# Reading a nanobody interface on an IraD/Gp25-like domain, one change at a time

Our starting design is a nanobody, and it sits on a mostly helical face of its target, an IraD/Gp25-like domain-containing protein from Silvanigrellales. The sequence shown may be only one domain of that protein.

Target sequence: MRNIYNILNTRSSLSCSDFQECSKLSAIHFGLPSITHLSMESKIERQLLCNLVEKSINAFEHRLNFINVDFTHYDSLKKEAKLSLKAEYNEDDIVLNLILKISIWEFIVYE

Starting nanobody: QVQLQESGGGLVQAGGSLRLSCAASGSTFSNTIMGWYRQAPGKEREFVAAILNTIVTAYADSVKGRFTISRDNAKNTVYLQMNSLKPEDTAVYYCAVKDLDRGNQEYWGQGTQVTVSS

Backbone model:
């Protein structure tokens, strides 16, 4: 989905901490906080990434409900992190595959 | 420099409980991961639990449901409540802090022995 791509590849003005603690994100906070400081080999930093993605999509993609993001795999040779986004769209379950390319810090979204 | 002091280790029978504490001094921690690792004799050090803030935590699969990590930011202290202890939990437990804002600096405590008898 084009909107998901835009959300994940636009950098929010808030830090990771402020983004997580903000009770109500508004249009000025659009996007995802910078994640360049996170290690994809760390279990808790993987969880932080998933929580940031979930919160951003919940705030800025109003057509999806019951969003759940899981970290599925990190390929250290390709420097790619794979995440799975599960949600409800028009009462149907959907799954999107998210690939974060560490070399350029860009998400690729596909089904 | 940052200093970490673990406490609360000891000897306990299987099925028992212990609460580990780790106090950090020497710096204010606003964006840090605090956590626990353990090392049994002859084995590699392994991850046990970590906490970033009140909502972001992680646990090793072997301790989920039995161990609870928490932190008190006013005291710069992380806690590990260990319930339903098993002999395989016997290890030296190390406190660790990673500062996400300052070059990802990592700090380690000296460790505290936990021994679970059958």
């Amino acid at each position: 989905m084009r909107n998901i791509y835009n959300i994940l590849n636009t950098r929010s003005s808030l830090s990771c901490s402020d983004f997580q603690e903000c009770s109500k994100l508004s249009a000025i906070h659009f996007g995802l906080p910078s994640i360049t400081h996170l290690s994809m080999e760390s279990k808790i930093e993987r969880q932080l990434l998933c929580n940031l993605v979930e919160k951003s999509i919940n705030a800025f993609e109003h057509r999806l409900n019951f969003i759940n993001v899981d970290f599925t795999h990190y390929d250290s040779l390709k420097k790619e992190a794979k995440l799975s986004l599960k949600a409800e769209y028009n009462e149907d379950d959907i799954v999107l595959n998210l690939i974060l390319k560490i070399s350029i810090w860009e998400f690729i979204v596909y089904e | 420099q940052v200093q970490l002091q673990e406490s609360g280790g000891g000897l306990v029978q299987a099925g028992g409980s212990l609460r580990l504490s780790c106090a950090a001094s020497g710096s204010t921690f606003s964006n840090t991961i605090m956590g626990w690792y353990r090392q049994a004799p002859g084995k590699e050090r392994e991850f046990v639990a970590a906490i970033l803030n009140t909502i972001v935590t992680a646990y090793a699969d072997s301790v989920k449901g039995r161990f609870t990590i928490s932190r008190d930011n006013a005291k710069n202290t992380v806690y590990l409540q260990m319930n339903s202890l098993k002999p395989e939990d016997t290890a030296v437990y190390y406190c660790a802090v990673k500062d996400l804002d300052r070059g990802n600096q990592e700090y380690w405590g000296q460790g505290t022995q936990v021994t679970v008898s059958s």

Numbering simply runs along each chain as shown, so it is not a standard antibody scheme. Structures and effects alike are computed: a structure prediction model supplies the poses, its scoring of the interface supplies every outcome, and nothing here has been measured.

Let us look at how the start sits. In CDR1, the binder's Asn31 hydrogen-bonds to target Ser17, and Ile33 packs against target Ile44 and Glu45. In CDR2, Ala50 lies on Ile44, Leu52 on Leu48, Val56 on both of those, and Ala58 on Lys43 and Ile44. The backbone of Tyr59 hydrogen-bonds to target Lys43. The framework contributes Asp61, which forms a salt bridge with that same lysine, while the binder's Lys64 sits nearby with an unhelpful like charge. In CDR3, Lys98 pairs with target Glu45, and Asn104 hydrogen-bonds to the backbone of target His37. So we have a greasy centre with charged and polar contacts around it. This is our first baseline.

## 1. Ile51Val and Ala58Thr

The first candidate carries two CDR2 changes. Ile51 only grazes target Ile44, whereas Ala58 packs against Lys43 and Ile44. Valine trims the first side chain slightly; threonine enlarges the second and adds a hydroxyl.

Computed binding goes down, and the baseline stays. The model no longer settles on a placement it trusts, so we cannot read new contacts. One plausible reason is that threonine is too large for the spot alanine fills, but the two changes are not separated.

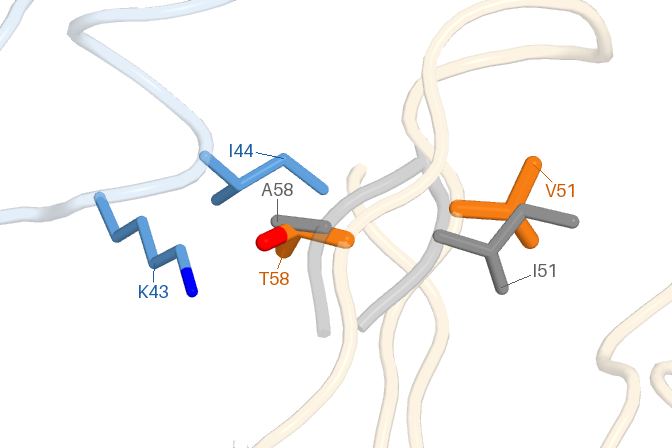
Close-up of Ala58Thr and Ile51Val, with the old side chains gray, the new ones orange, and target residues Lys43 and Ile44 blue. Dashes in these pictures mark polar contacts in a single prediction; the discussion ignores those that don't recur across predictions.

## 2. Ile33Asp and Ile51Thr

Now a change in CDR1 joins one in CDR2. Ile33 packs against target Ile44 and Glu45, and Ile51 lightly touches Ile44. Both become more polar, and aspartate brings a negative charge.

This candidate is predicted to impair binding, so we keep the baseline. Its placement is uncertain too. Aspartate probably suits the site poorly, since it puts charge beside a greasy isoleucine and close to a glutamate of the same sign. The share owed to Ile51Thr is unknown.

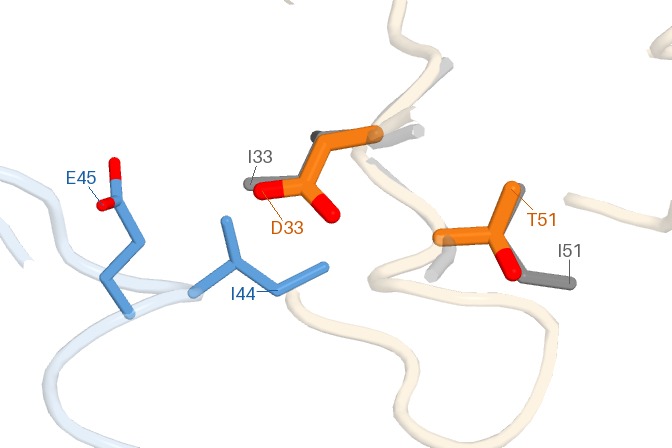
Close-up of Ile33Asp and Ile51Thr, the variant laid onto the earlier design's pose, with target residues Ile44 and Glu45.

## 3. Thr32Ser, Asn53Ile and Ala58Val

Three changes arrive together. Thr32, in CDR1, has no steady contact with the target. Asn53, in CDR2, just reaches target Gln20. Ala58 is the residue we met on Lys43 and Ile44, now offered a valine.

The candidate comes out behind in the prediction, and the baseline is unchanged. Again there is no reliable pose to interpret. Extra bulk at position 58 may be part of the trouble, as valine is larger than alanine without being polar, but three simultaneous changes leave the cause open.

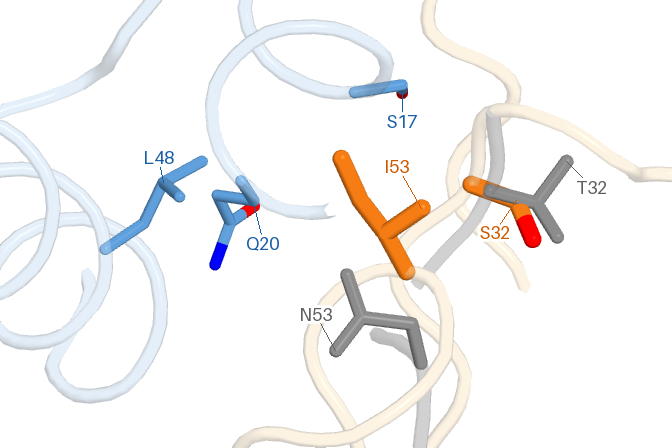
Close-up of Asn53Ile and Thr32Ser, the variant laid onto the earlier design's pose, with target residues Ser17, Gln20 and Leu48.

## 4. Tyr59Thr

Here is a single change, at the end of CDR2. Tyr59 hydrogen-bonds to target Lys43 through its backbone, not its side chain. Threonine takes away the aromatic ring.

The model finds this candidate less likely to bind, and the baseline holds. Because the change stands alone, the loss belongs to it. The contacts do not fully explain it, as threonine has a backbone too; perhaps the bulky ring helps hold this stretch in place. The new pose is too uncertain to check.

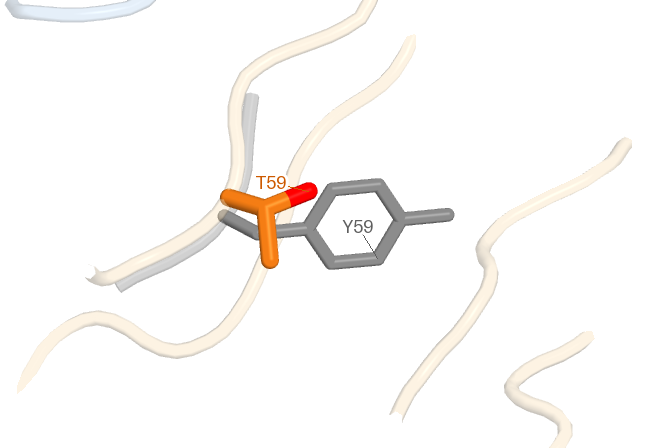
Close-up of Tyr59Thr, where no target residue is close enough to be drawn.

## 5. Leu52Phe and Gly103Ser

We turn to the middle of CDR2 and to CDR3. Leu52 packs on target Leu48. Gly103 has no steady contact. Phenylalanine is larger and aromatic; serine adds a small polar group.

Computed binding goes up by a large margin, and this candidate becomes the new baseline. Phe52 keeps Leu48 and also packs on target Cys16 and Ser17. Elsewhere, Leu100 of CDR3 now lies on target Leu38, while Val56 loses its packing on Ile44. Ser103 still touches nothing steadily. The broader reach of phenylalanine is a likely contributor, though the pair was not tested apart.

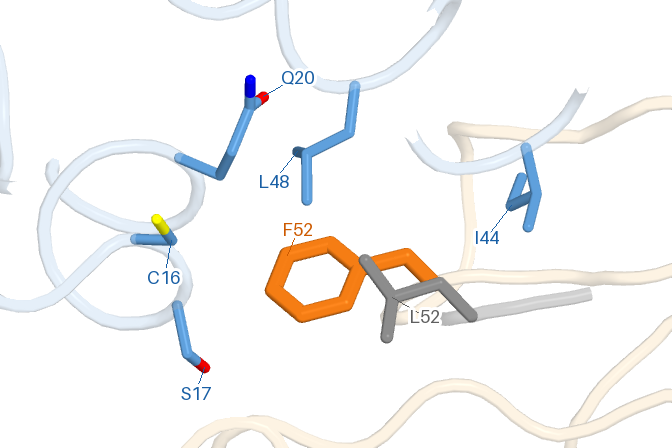
Close-up of Leu52Phe, with target residues Cys16, Ser17, Gln20, Ile44 and Leu48.

## 6. Asn53Gly and Ala58Val

From the new baseline, two CDR2 positions change again. Asn53 lightly touches target Glu21, and glycine removes its side chain. Ala58 packs on Lys43 and Ile44, and valine makes it bulkier.

The candidate is predicted to destabilize the complex, so it is not carried forward. This time we can see the contacts. Gly53 still brushes Glu21, and Val58 keeps both its partners and adds Gln47. But the framework's Phe47 no longer packs on target Lys43, and Asp61 loses its salt bridge there. Extra bulk at 58 may disturb these neighbours, which would cost more than one added contact returns.

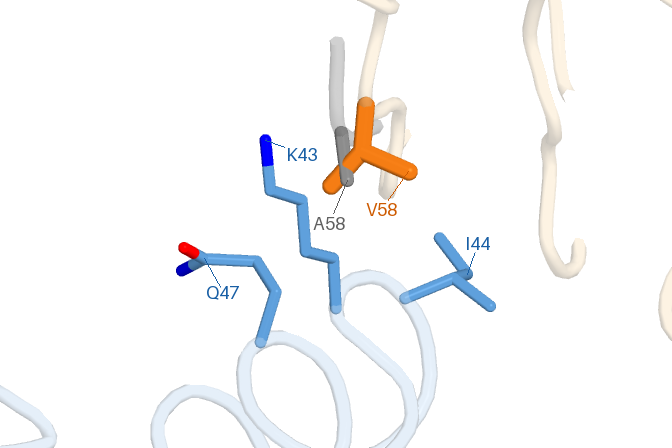
Close-up of Ala58Val, with target residues Lys43, Ile44 and Gln47.

## 7. Ala50Tyr and Lys98Tyr

Two tyrosines are introduced, one in CDR2 and one in CDR3. Ala50 is a small residue packed on target Ile44. Lys98 packs on target Glu45 and forms a salt bridge with it.

By the model, this candidate is much less likely to bind, and the baseline remains. No dependable pose emerges. Tyrosine carries no positive charge to answer Glu45, and at position 50 it is far bigger than alanine. Either could hurt, and the test does not divide the blame.

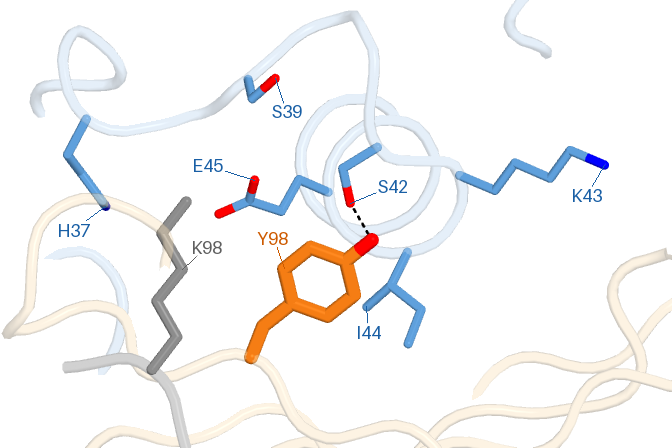
Close-up of Lys98Tyr, with target residues including His37, Lys43, Ile44 and Glu45.

## 8. Ile33Leu, Phe52Ser and Ile55Thr

This candidate changes one CDR1 residue and two in CDR2. Ile33 packs on target Ile44 and Glu45. Phe52 covers Cys16, Ser17 and Leu48. Ile55 just touches Gln20.

The computed effect is a large drop in binding, and the baseline stays put. The model is unsure of the placement. Serine is small and polar where phenylalanine offered a broad greasy surface, so its loss is a reasonable suspect, though not an isolated one.

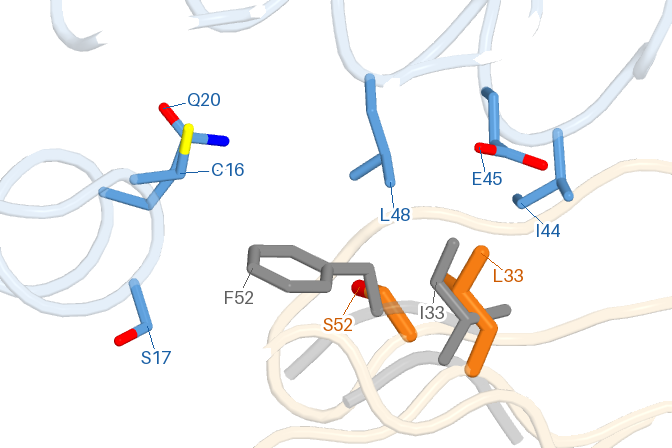
Close-up of Ile33Leu and Phe52Ser, with target residues including Cys16, Ser17, Ile44, Glu45 and Leu48.

## 9. Asn104Gly

A single CDR3 change comes next. In the starting design Asn104 hydrogen-bonded to the backbone of target His37, but in the present baseline it has no steady contact. Glycine removes the side chain altogether.

The candidate comes out ahead in the prediction and becomes the baseline. Gly104 grazes His37. Further away, Phe52 now packs on target Gln20, and Asn53 packs on Ser17 and hydrogen-bonds to Gln20, while Leu100 gives up its packing on His37. An asparagine with no steady partner leaves little to lose, but the contacts do not show how glycine brings about the distant gains.

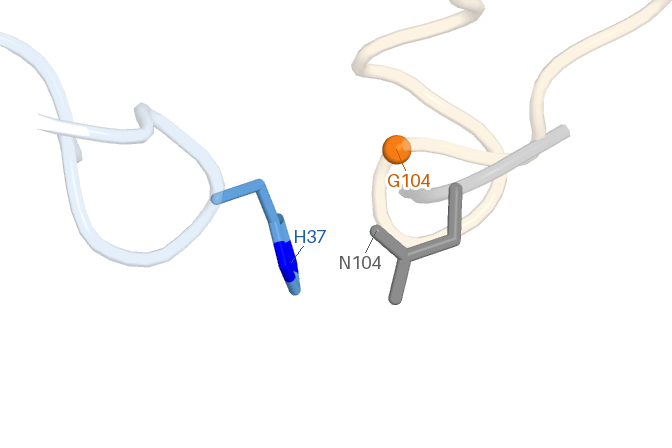
Close-up of Asn104Gly, with target residue His37.

## 10. Asn31Ser, Ala50Leu and Asn53Tyr

Three contact positions change at once. Asn31 packs on target Ser17 and its side chain hydrogen-bonds to the backbone there. Ala50 packs on Ile44. Asn53 hydrogen-bonds to Ser17 and Gln20 and packs on Ser17 and Glu21.

Binding is predicted to be strongly impaired, and we retain the baseline. The nanobody now sits differently. Ser31 has no steady contact, Leu50 packs on Gln47 instead of Ile44, and Tyr53 packs on Cys16, Ser17 and Gln20. Leucine may simply be too large for alanine's place, but the shifted pose and the three changes keep that tentative.

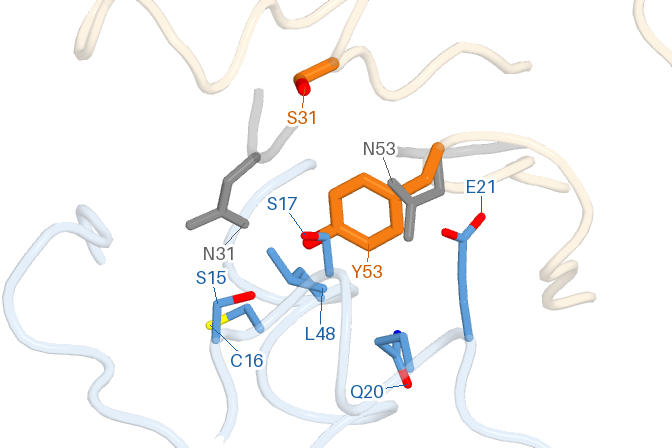
Close-up of Asn53Tyr and Asn31Ser, with target residues including Cys16, Ser17, Gln20, Glu21 and Leu48.

## 11. Ser30Asn, Asn31Tyr and Ile51Met

Two neighbours in CDR1 change along with one CDR2 residue. The backbone of Ser30 hydrogen-bonds to target Ser17. Asn31 packs on that serine and hydrogen-bonds to its backbone. Ile51 barely meets Ile44.

This candidate is predicted to destabilize the complex badly, so the baseline is kept. Asn30 loses its contact, Tyr31 packs on Ser17 without the hydrogen bond, and Met51 still only grazes Ile44. Phe52 also loses Cys16, and Asn53 loses both its packing on Ser17 and its hydrogen bond to Gln20. The larger tyrosine may crowd this edge, though the combination hides its own share.

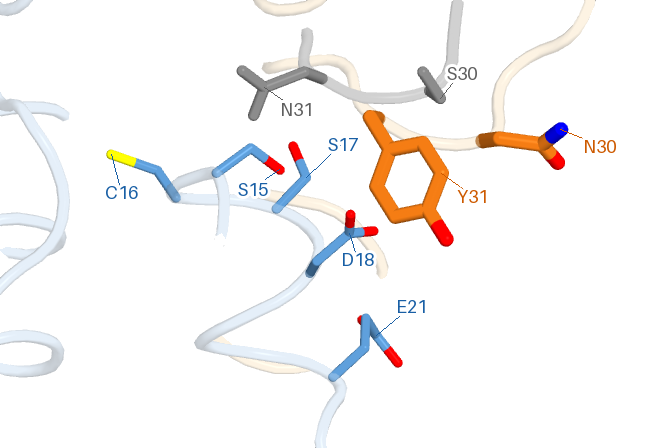
Close-up of Asn31Tyr and Ser30Asn, with target residues including Cys16, Ser17 and Glu21.

## 12. Ala50Pro and Ser103Arg

We return to position 50, now paired with CDR3. Ala50 packs on target Ile44, and Ser103 lightly touches His37. Proline is bulkier and more rigid than alanine; arginine is long and positively charged.

Computed binding falls sharply, leaving the baseline as it was. There is no trustworthy pose, so the contacts cannot say why. The added size at either position is a possible cause.

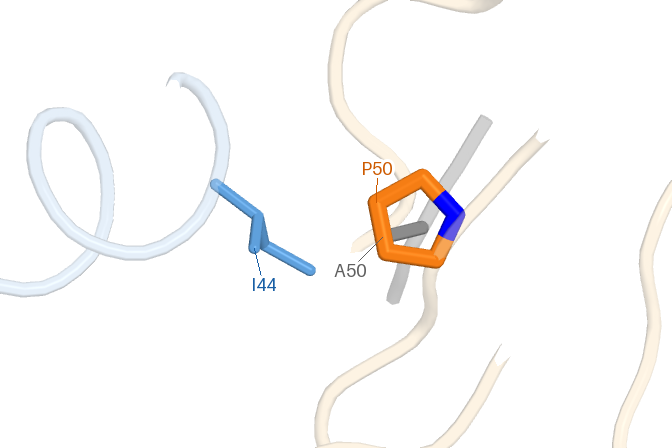
Close-up of Ala50Pro, with target residue Ile44.

## 13. Asn53Val

This one isolates position 53. In the baseline, Asn53 hydrogen-bonds to target Ser17 and Gln20 and packs on Ser17 and Glu21. Valine cannot make those side-chain hydrogen bonds.

The prediction barely moves, and the baseline is not replaced. Val53 still packs on Ser17 and Glu21, while Phe52 loses its packing on Gln20. Retained packing may offset the lost polar contacts.

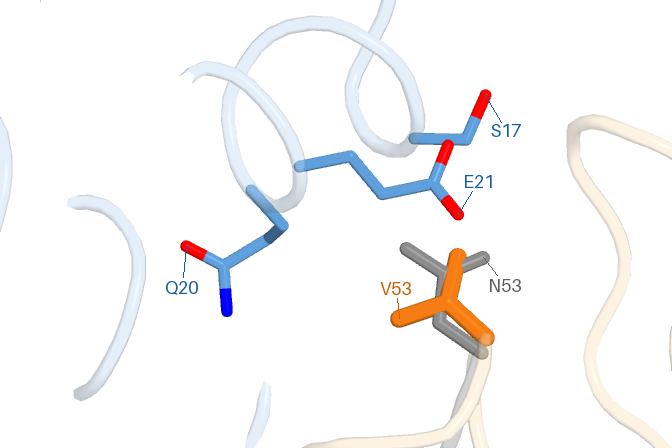
Close-up of Asn53Val, with target residues Ser17, Gln20 and Glu21.

## 14. Ile51Ala

Position 51 now gets its own test. Ile51 only skims target Ile44, and alanine cuts it down to a much smaller side chain.

By the model, the candidate is about as likely to bind as before, and the baseline continues. Ala51 still skims Ile44, though Asn53 loses its packing on Ser17 and Glu21. A residue with so light a contact probably has little direct contribution to lose.

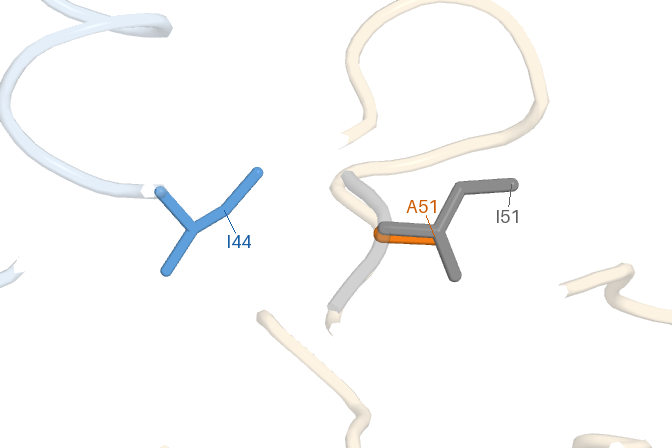
Close-up of Ile51Ala, with target residue Ile44.

## 15. Ile33Thr and Ile51Leu

Both isoleucines change together. Ile33 packs on target Ile44 and Glu45; Ile51 makes its usual faint contact with Ile44. Threonine is smaller and more polar, while leucine stays greasy.

The candidate falls far behind in the prediction, and the baseline survives. Its pose is not dependable. Swapping a greasy side chain for a polar one against Ile44 is a sensible suspect, but Ile51Leu has not been tested alone.

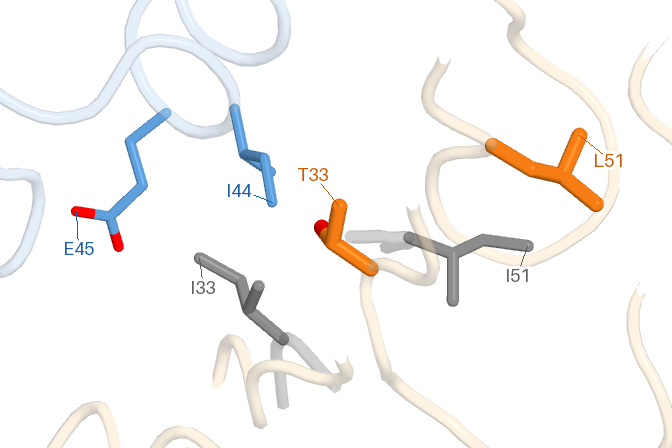
Close-up of Ile33Thr and Ile51Leu, with target residues Ile44 and Glu45.

## 16. Thr32Ser, Asn53Val and Thr54Asn

Valine returns at position 53, this time with company. Thr32 and Thr54 have no steady target contact. Asn53 still has its hydrogen bonds to Ser17 and Gln20 and its packing on Ser17 and Glu21.

The candidate is predicted to improve binding, and it becomes the new baseline. Val53 keeps its packing, Ile55 now packs on Gln20 and Glu21, and Asn31 gains a hydrogen bond to the side chain of Ser17. Against that, Ser30 loses its backbone hydrogen bond and Phe52 its packing on Gln20. Asn53Val alone was neutral, so the gain seems to need at least one companion; the contacts do not say which.

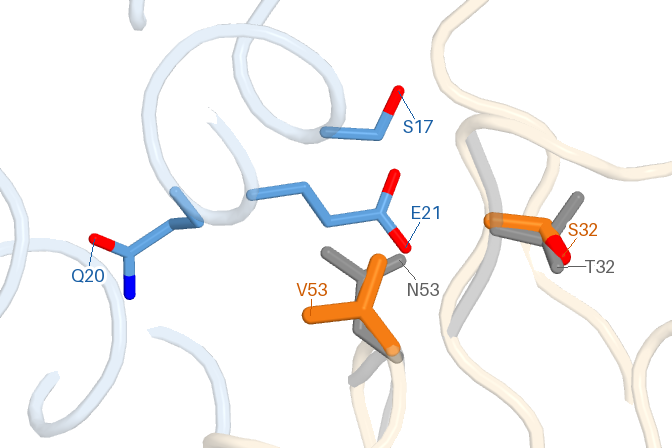
Close-up of Asn53Val and Thr32Ser, with target residues Ser17, Gln20 and Glu21.

## 17. Ser30Asp

A lone change in CDR1 follows. Ser30 now only brushes target Ser17, and aspartate adds a negative charge.

Computed binding stays level, and the baseline stands. Asp30 brushes Ser17 just as serine did. With so slight a contact, the new charge probably has little to act on.

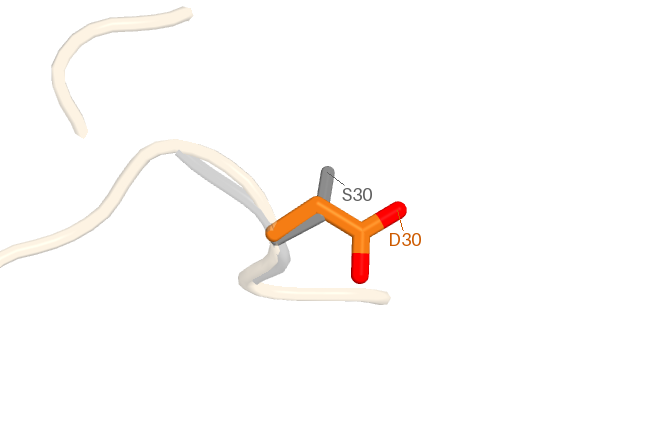
Close-up of Ser30Asp, where no target residue is close enough to be drawn.

## 18. Ser30Gln, Ala50Val and Leu100Glu

One change falls in each CDR. Ser30 barely reaches Ser17, Ala50 packs on Ile44, and Leu100 packs on target Cys16 and Leu38.

The candidate is far less likely to bind, by the model, and the baseline is retained. No pose can be relied on. Glutamate would set a negative charge against a greasy patch, a likely fault, but valine's extra bulk at position 50 may matter too.

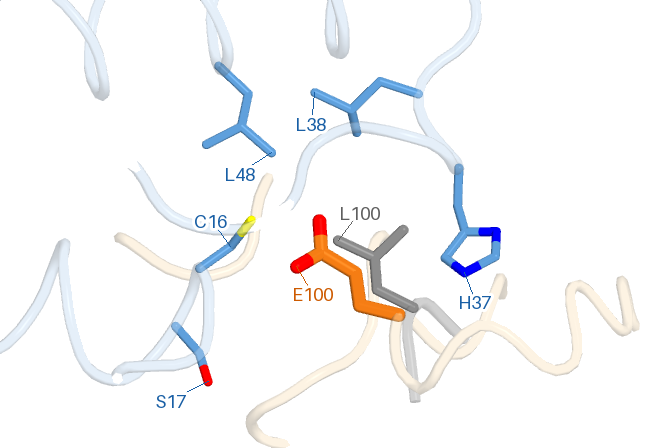
Close-up of Leu100Glu, the variant laid onto the earlier design's pose, with target residues including Cys16, His37, Leu38 and Leu48.

## 19. Asn31Gln and Lys98Ser

Two polar anchors change together. Asn31 packs on target Ser17 and hydrogen-bonds to both its side chain and its backbone. Lys98 packs on Glu45, forms a salt bridge with it, and hydrogen-bonds to the backbone of His37.

This pair is predicted to impair binding severely, and the baseline is not displaced. The placement is again unclear. Serine cannot supply lysine's positive charge, so losing the pairing with Glu45 probably hurts; the longer glutamine may also fit poorly.

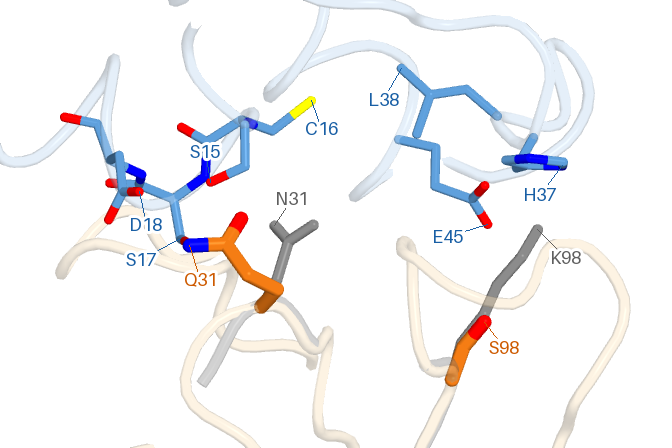
Close-up of Lys98Ser and Asn31Gln, the variant laid onto the earlier design's pose, with target residues including Ser17, His37, Leu38 and Glu45.

## The design we end with

That was the last candidate, so the baseline from section 16 is the best design overall. It carries Thr32Ser, Leu52Phe, Asn53Val, Thr54Asn, Gly103Ser and Asn104Gly, and its computed binding is far ahead of the start.

Final nanobody: QVQLQESGGGLVQAGGSLRLSCAASGSTFSNSIMGWYRQAPGKEREFVAAIFVNIVTAYADSVKGRFTISRDNAKNTVYLQMNSLKPEDTAVYYCAVKDLDRSGQEYWGQGTQVTVSS

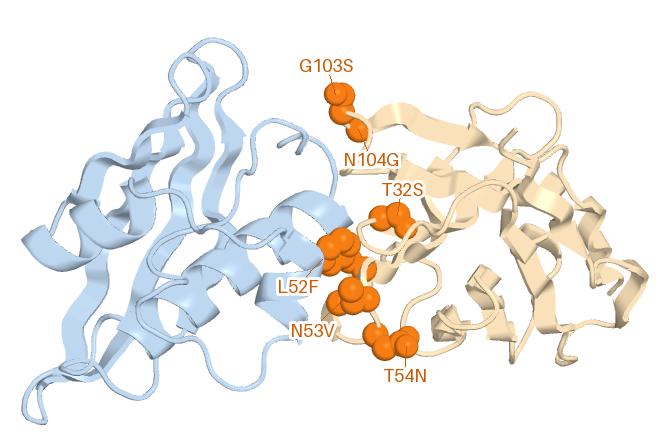
The whole final complex, target pale blue and binder pale orange, with the side chains that differ from the start shown as orange spheres.

## What this target wants from a binder

The predictions favor a greasy centre over target Ile44 and Leu48. Keep isoleucine at 33: aspartate, leucine and threonine all appear in losing candidates, though never alone. Keep alanine at 50 and 58, since every larger replacement tried there came with a loss, again always in company. Phenylalanine at 52 looks well suited to Cys16, Ser17 and Leu48, though its gain arrived together with Gly103Ser.

Around that centre, the predictions favor lysine at 98 to answer Glu45, asparagine at 31 to hold Ser17, and a greasy leucine at 100 near Cys16 and Leu38. Replacements at all three lost heavily, but only in combinations. Tyr59 has firmer support, because threonine lost there by itself. Asp61, never changed, pairs with target Lys43 and is worth protecting.

Some positions are more forgiving. Alanine at 51, valine at 53 and aspartate at 30 were each neutral alone, and glycine at 104 helped alone. What to avoid, then, is bulk at 50 and 58, negative charge against the greasy patches, and the loss of positive charge facing Glu45. These remain lessons about a model's predictions; whether any of these nanobodies really binds is still unknown.